The starting design is an 87-residue helical minibinder that lies against its target, an acetyltransferase (GNAT) domain-containing protein. All structures and binding outcomes here are computed predictions, and none comes from an experiment.

Target: MDADITIRRARDISDFEVAREFVSALGAWDTDINSGAGMPFHEVVAAYFGASPQDLMAKFSEDGADFFIAHIGGEAVGCVGCTDEGDGVGEVHKLYVKPQLRGKRVGLALMTTVMNAMREQGATTARLVTATYMNEAIALYRGLGFEECEPFDPVPDRITMFMQCSLVR

Starting design: SMDLFEQLEKLKKLISKDNPFLQYYYKKLSEMIKEWAKDPKKYKRQQKREEPLFDDIFKAIEKYNNGKIDNETLIEFIRYIYRMSRI

Folding the sequences together gives this model.
């Protein structure tokens, strides 16, 4: 598809109603196939991917945060957000592209946009967390110069990938 | 923040000294929270991300303490919480 990609900053509640749909779809795409008896993984998915539009707007309207929505032909097709983590570190969140949109052009445009927003805010490092089974996302991140880095959570595991990229060029 | 230190105290009371994963987790989390406390304004987002995780973590530890889940399940659940909190 050669249609033009338009990426716009999410600003009002109607933007975050669209964002909520993509964040929910991201959670659904991360299938919880390992839910055992007595292990409430579905509750965790609901907690971290079921935020209301109001809560998403509050989070991504804070200083140093941003959220972007990609459009093709007037249709919203993907999103990405970022947060300021201090010490010149920006963190990427909620990268999602509708599965029907093959190729890496929408994801690349979203990542380029959010990384530029971090640079404008003075960030010198971008970082993110993903899962080793998110192969398309990992390939995109590596193409942008992301490399695996030291964990920044207290209990990393083999499925969790921590990646970072310099924003200084 | 004072809320995070209160939650650390609660965590310490809930974890068994005989569980190496929970002892390691407590140690690493405590180190991170102490670092954030040195400049709370700079680490505001880290503190806000961590605070709501405690409810799910406490529920998992209580299930483990009551024999409802085993140690491997406890470990997987806590790791999953952290991964999902950032994606």
């Amino acid at each position: 598809m050669d249609a033009d990609i338009t990426i716009r900053r999410a600003r009002d509640i109607s933007d975050f109603e669209v964002a909520r749909e993509f964040v929910s779809a991201l959670g659904a795409w991360d299938t919880d196939i390992n839910s055992g008896a007595g292990m409430p993984f579905h509750e965790v998915v609901a907690a971290y991917f079921g935020a209301s539009p109001q809560d998403l707007m509050a989070k991504f309207s804070e200083d140093g945060a941003d959220f972007f929505i990609a459009h093709i032909g007037g249709e919203a097709v993907g999103c990405v957000g970022c947060t300021d983590e201090g010490d010149g570190v920006g963190e990427v969140h909620k990268l999602y592209v509708k599965p029907q949109l093959r190729g890496k052009r929408v994801g690349l445009a979203l990542m380029t946009t959010v990384m530029n927003a971090m640079r404008e805010q003075g960030a010198t490092t971008a970082r993110l967390v993903t899962a080793t089974y998110m192969n398309e996302a990992i390939a995109l991140y590596r193409g942008l110069g992301f490399e695996e880095c030291e964990p920044f959570d207290p209990v990393p595991d083999r499925i969790t990938m921590f990646m970072q990229c310099s924003l200084v060029r | 923040s004072m809320d995070l230190f209160e939650q650390l105290e609660k965590l310490k009371k809930l974890i068994s000294k005989d569980n190496p994963f929970l002892q390691y987790y407590y140690k690493k989390l405590s180190e991170m929270i102490k670092e954030w406390a040195k400049d709370p304004k700079k680490y505001k987002r880290q503190q806000k991300r961590e605070e709501p995780l405690f409810d799910d973590i406490f529920k998992a530890i209580e299930k483990y303490n009551n024999g409802k889940i085993d140690n491997e399940t406890l470990i997987e659940f806590i790791r999953y919480i952290y991964r999902m909190s950032r994606i």

The binder's helix 2 rests on the target loop around P154 and V155, while helix 3 presents basic side chains to the target's acidic E62, E85 and D87. Helix 4 runs along target F41, V44 and Y48, and the binder's last residues, R86 and I87, reach toward the target's strands.

## Variant 1

The starting design is the first baseline. Binder R49 forms a salt bridge with target E85, Y80 touches target F41, V44 and V45, and R86 pairs with target E91 and D153. Is R49M/Y80D/R86E predicted to bind less well?

Prediction: Yes, far less well. No reliable placement emerges. Lost salt bridges and a charge facing a nonpolar patch could both contribute, but their effects cannot be separated.

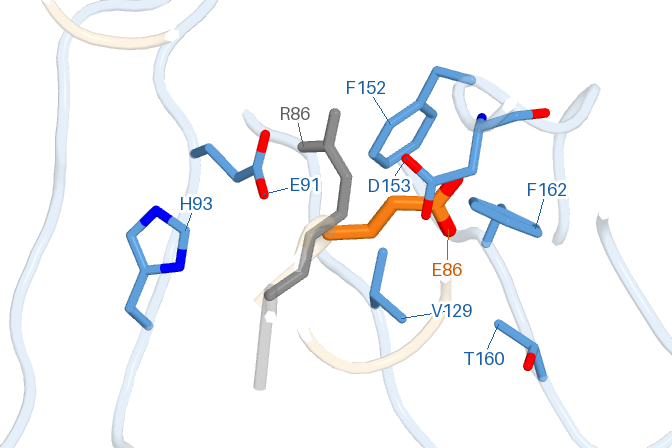
R86E overlaid on the baseline pose near target E91 and D153, with the old side chain gray, the new one orange and target residues blue. Here and below, any dashes link polar atoms that lie close in one sampled model; the text follows the consensus of the predictions, so the two can differ.

## Variant 2

Binder F21 touches target V155, I81 lies against target V44 and Y48, and R86 bridges target E91 and D153. Is F21R/I81H/R86A a predicted improvement?

Prediction: No, a large step backward. The binder's position becomes uncertain, plausibly because two hydrophobic side chains and the arginine's charge disappear together.

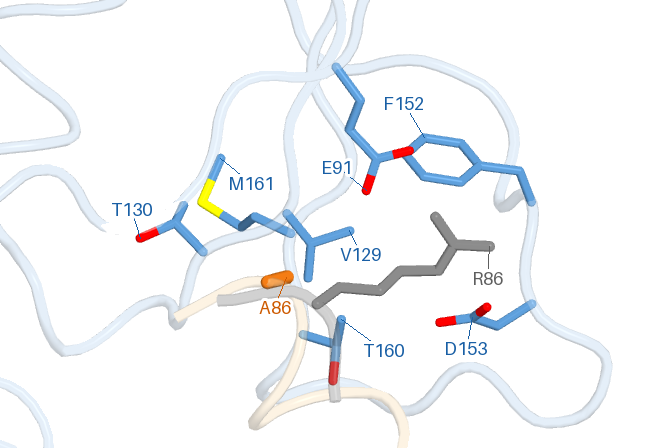
R86A overlaid on the baseline pose, with target E91, F152 and D153.

## Variant 3

Binder I87 nestles against target F49, T130 and M134. What is the predicted effect of I87F on binding?

Prediction: Neutral. Phenylalanine keeps those neighbors and adds target V129, suggesting room for a larger hydrophobic group but no reward for it. The baseline keeps I87.

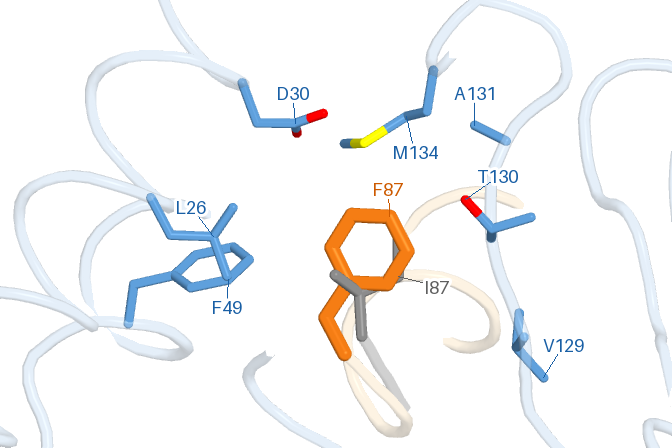
I87F among target F49, V129, T130 and M134.

## Variant 4

Binder M32 rests on target P154. Is modelled binding impaired by M32I?

Prediction: No, it is preserved. Isoleucine meets the same proline, apparently an even trade of nonpolar surface. The change is not kept.

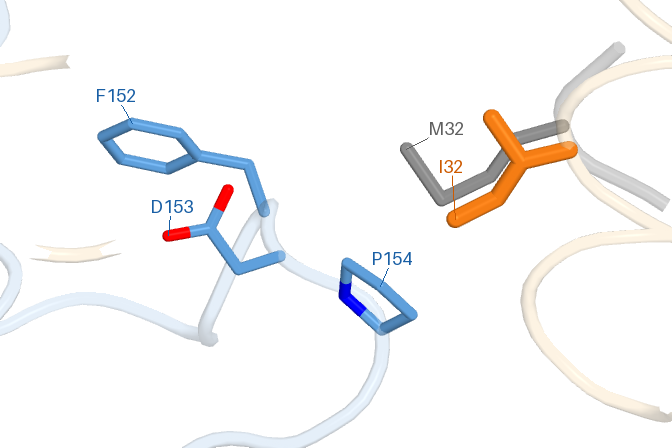
M32I beside target F152, D153 and P154.

## Variant 5

Binder Y24 only grazes target P154. With Y24L, is the binder expected to hold on more firmly?

Prediction: No, about as firmly as before. Leucine finds no lasting contact, and the tyrosine probably has little to lose. Y24 stays.

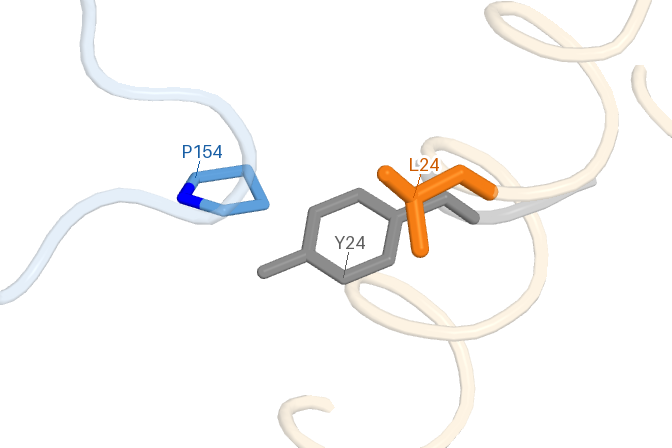
Y24L near target P154.

## Variant 6

Binder I81 touches target V44 and Y48, and Y82 lies along target D153 to V155. Binder R83 forms a salt bridge with target D157 and a hydrogen bond with T160. Is I81M/Y82R/R83W predicted to bind less well?

Prediction: Yes, less well. Binder R82 gains a salt bridge with target D153, but M81 retains only target Y48, and W83 exchanges its polar bonds for packing against target V129 to A131 and M134. That exchange may be costly, though it is not tested alone.

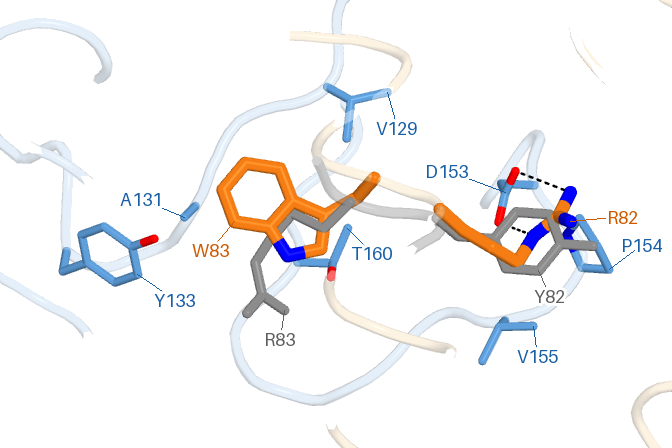
R83W and Y82R with target A131, D153, V155 and T160.

## Variant 7

Binder Y25 covers target P154 and V155. Is Y25L expected to improve on the baseline?

Prediction: Yes, an improvement, and Y25L is carried forward. Leucine touches the same pair, binder Y24 now meets target V155, and binder R79 moves its hydrogen bond from the backbone of target P156 to that of V155. The smaller side chain may let the helix settle better against this loop.

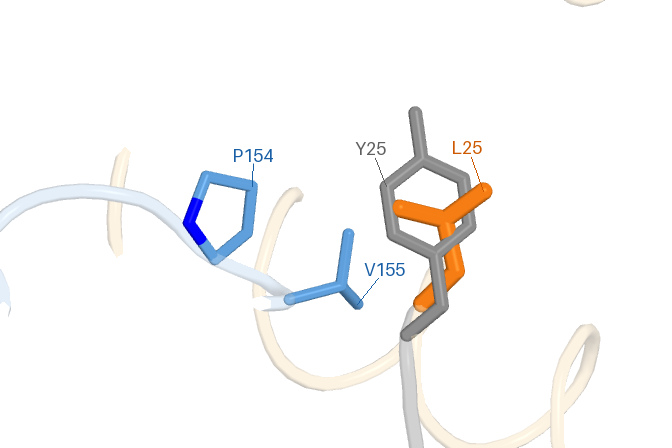
Y25L against target P154 and V155.

## Variant 8

In this baseline, binder I87 contacts target V129, T130 and M134, and its backbone hydrogen-bonds to that of target K94. What is the computed effect of I87P on binding?

Prediction: Strongly negative. The complex has no dependable arrangement. Proline restricts the backbone and lacks an amide hydrogen, which could disrupt the tail's fit beside target K94.

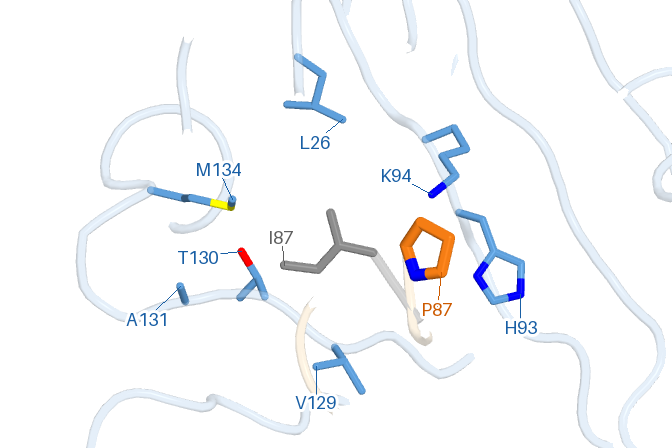
I87P overlaid on the baseline pose, with target K94, T130 and M134.

## Variant 9

Binder F77 leans on target P40 and V44. Does F77E impair predicted binding?

Prediction: Not at all; it is enhanced, and F77E joins the baseline. Binder E77 and E76 both touch target F41, while binder D56 reaches target Y48 and I81 meets target V44. Better seating of the helices may outweigh the like charge of nearby target E43.

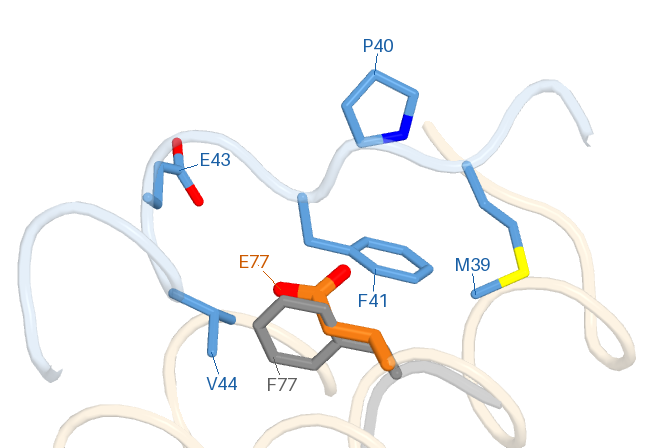
F77E with target P40, F41, E43 and V44.

## Variant 10

Binder M32 touches target P154, and L53 touches target Y48. Binder R79 lies against target V155 and D157, hydrogen-bonding to the V155 backbone. Does M32Q/L53I/R79Q give a firmer predicted hold?

Prediction: Yes, firmer, and all three changes enter the baseline. Q79 preserves the arginine's contacts, whereas Q32 and I53 only brush the target. Binder R49 gains a salt bridge with target E62, but the contacts do not reveal which change helps.

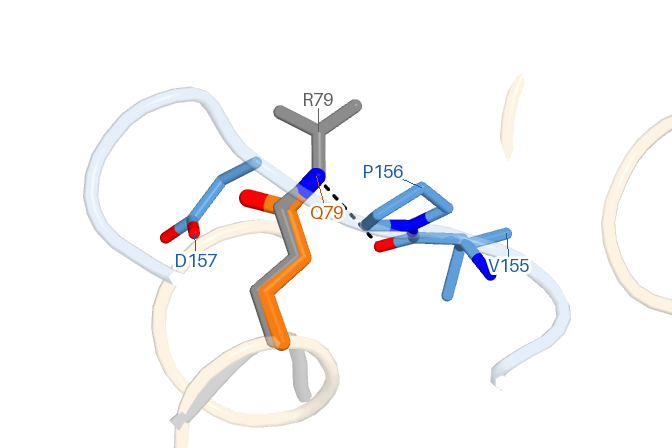
R79Q beside target V155, P156 and D157.

## Variant 11

Binder R45 now forms a salt bridge with target D84 and touches target E85. Is R45E expected to bind less well?

Prediction: Yes, far less well. No convincing pose remains. Reversing the charge probably turns attraction to this acidic stretch into repulsion.

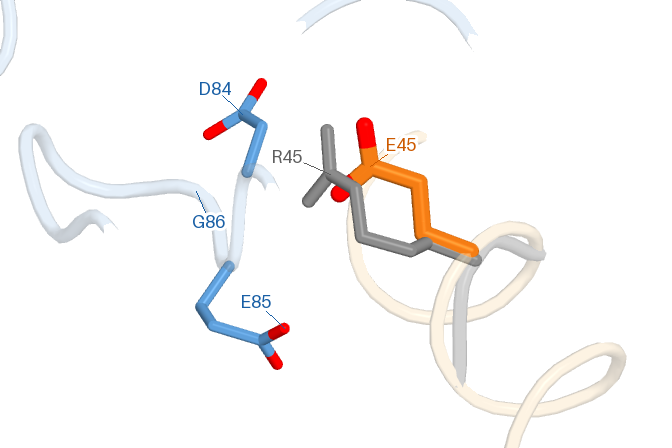
R45E overlaid on the baseline pose, with target D84, E85 and G86.

## Variant 12

Binder R45 pairs with target D84, Y80 hydrogen-bonds to target D30, and I87 sits among target F49, V129, T130 and M134. Is R45Q/Y80F/I87R a predicted improvement?

Prediction: No, a large step backward, with no trustworthy placement. The variant removes a charge and a hydroxyl that had partners, and puts arginine at a largely nonpolar site. Any of these could contribute.

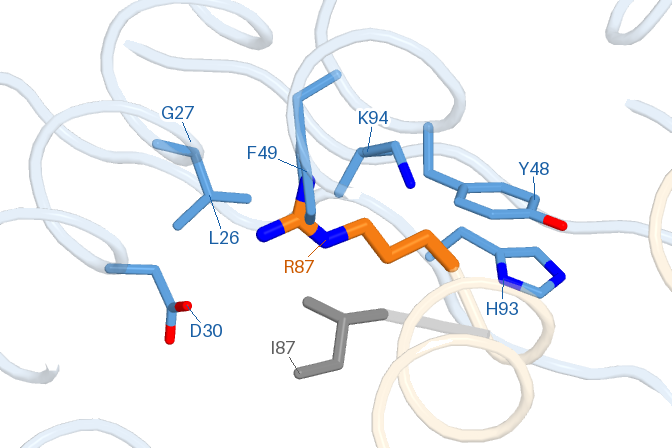
I87R overlaid on the baseline pose, with target D30, F49 and K94.

## Variant 13

Binder M84 fits against target D30, V44, Y48 and F49. How does M84Y affect modelled binding?

Prediction: Negative. Y84 gains a hydrogen bond to target D30, but binder Y80 loses its own bond to that residue and its contacts with target V44 and V45. The rigid ring seems to displace its neighbor.

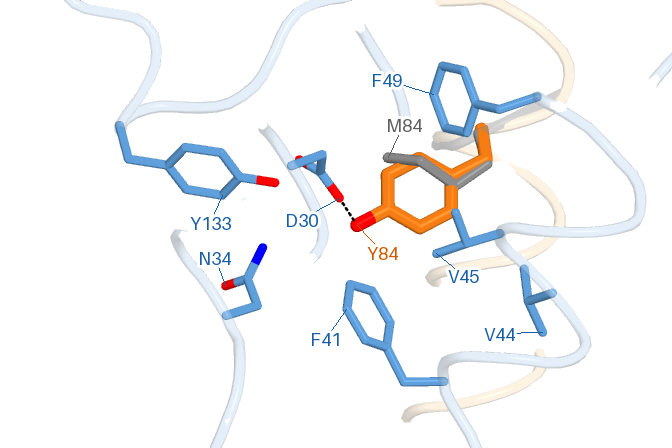
M84Y among target D30, V44, V45 and F49.

## Variant 14

Binder R86 bridges target E91 and D153 while lying against target V129 and F152. Is predicted binding impaired by R86N?

Prediction: Yes, severely. The binder can no longer be placed with confidence. Asparagine is short and neutral, so it probably cannot stand in for arginine between the two acids.

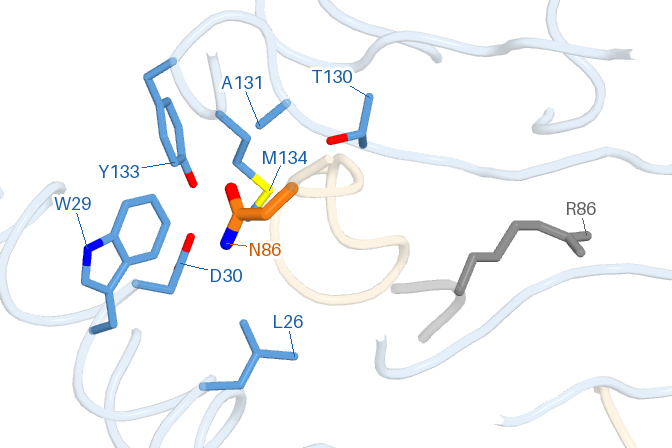
R86N overlaid on the baseline pose, with target W29, D30, Y133 and M134.

## Variant 15

Binder K28 touches target P154, S85 touches target Y48, and I87 occupies the site lined by target F49 and M134. Is K28I/S85Y/I87E expected to hold on more firmly?

Prediction: No, far less firmly. I28 and Y85 keep their positions' partners. E87 still bonds through its backbone to target K94, but loses the hydrophobic packing and approaches the like charge of target D30. That is a plausible cause, although the changes are not separated.

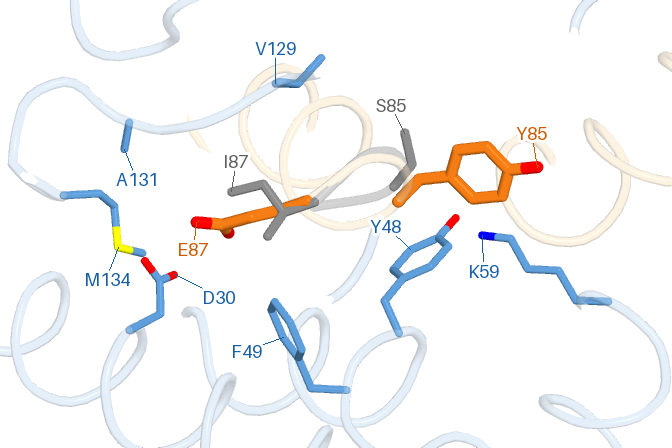
I87E and S85Y with target D30, Y48, F49 and K59.

## Variant 16

Binder L25 sits on target P154 and V155. Is L25F predicted to bind less well?

Prediction: No, about as well, and L25 stays. Phenylalanine covers the same pair. Since a ring is tolerated in this baseline, leucine's earlier advantage may involve losing tyrosine's hydroxyl more than its bulk.

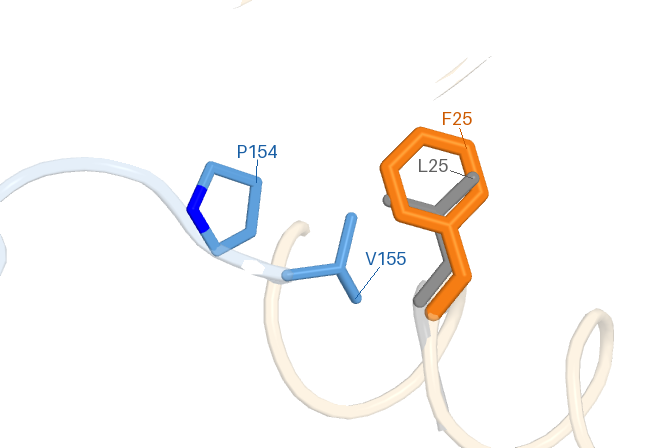
L25F against target P154 and V155.

## Variant 17

Binder Y24 touches target V155, D56 hydrogen-bonds to target Y48, and Y82 lies along target D153 to V155. Is Y24E/D56L/Y82F a predicted improvement?

Prediction: No, roughly equal, so the baseline stands. E24 makes only faint contact, L56 trades the hydrogen bond for packing against target E43, V44, A47 and Y48, and F82 keeps the tyrosine's neighbors. Gains and losses may cancel, or each may be small.

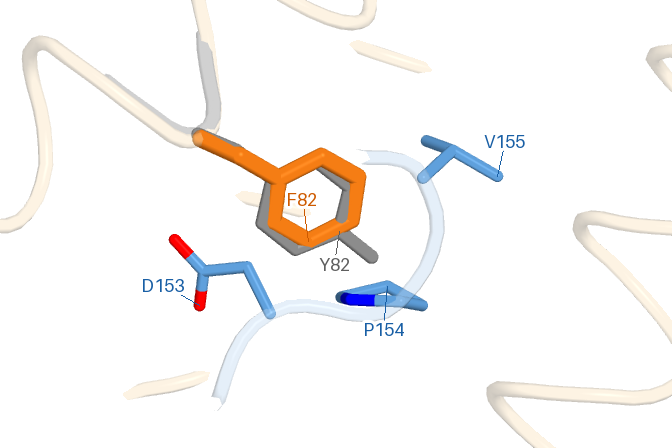
Y82F beside target D153, P154 and V155.

## What the predictions favor

The best design carries Y25L/M32Q/L53I/F77E/R79Q and is predicted to bind far better than the start.

Its sequence: SMDLFEQLEKLKKLISKDNPFLQYLYKKLSEQIKEWAKDPKKYKRQQKREEPIFDDIFKAIEKYNNGKIDNETLIEEIQYIYRMSRI

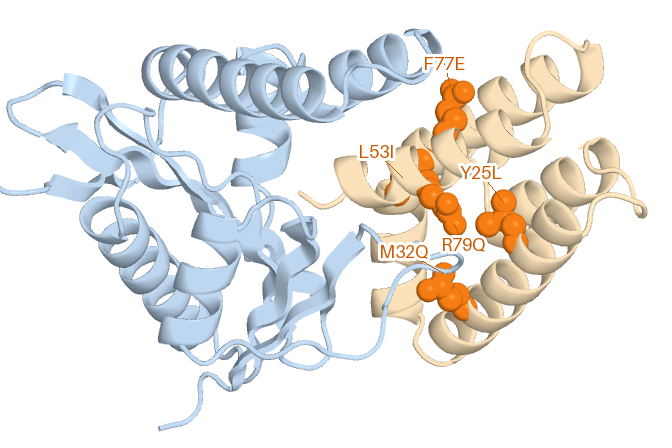
The final complex, with the target pale blue, the binder pale orange and side chains that differ from the start as orange spheres.

The predictions favor arginine at binder positions 45 and 86, facing target D84 and the E91 and D153 pair respectively. Binder position 87 suits a hydrophobic side chain, isoleucine or phenylalanine, against target F49 and M134. Along helix 4, flexible M84 appears to leave room for Y80 to reach target D30, while R83 supplies polar bonds to target D157 and T160. The evidence for Y80 and R83 is less direct, since neither is changed alone.

Against target P154 and V155, binder position 25 favors leucine or phenylalanine over tyrosine. More hydrophobic surface is not always preferred, however: glutamate outranks phenylalanine at binder position 77, and positions 24 and 32 tolerate varied side chains.

In the binder, the predictions argue against an acid at 45, replacing the arginine at 86, tyrosine at 84 and proline at 87. Combined changes also cast doubt on a charge of either sign at 87.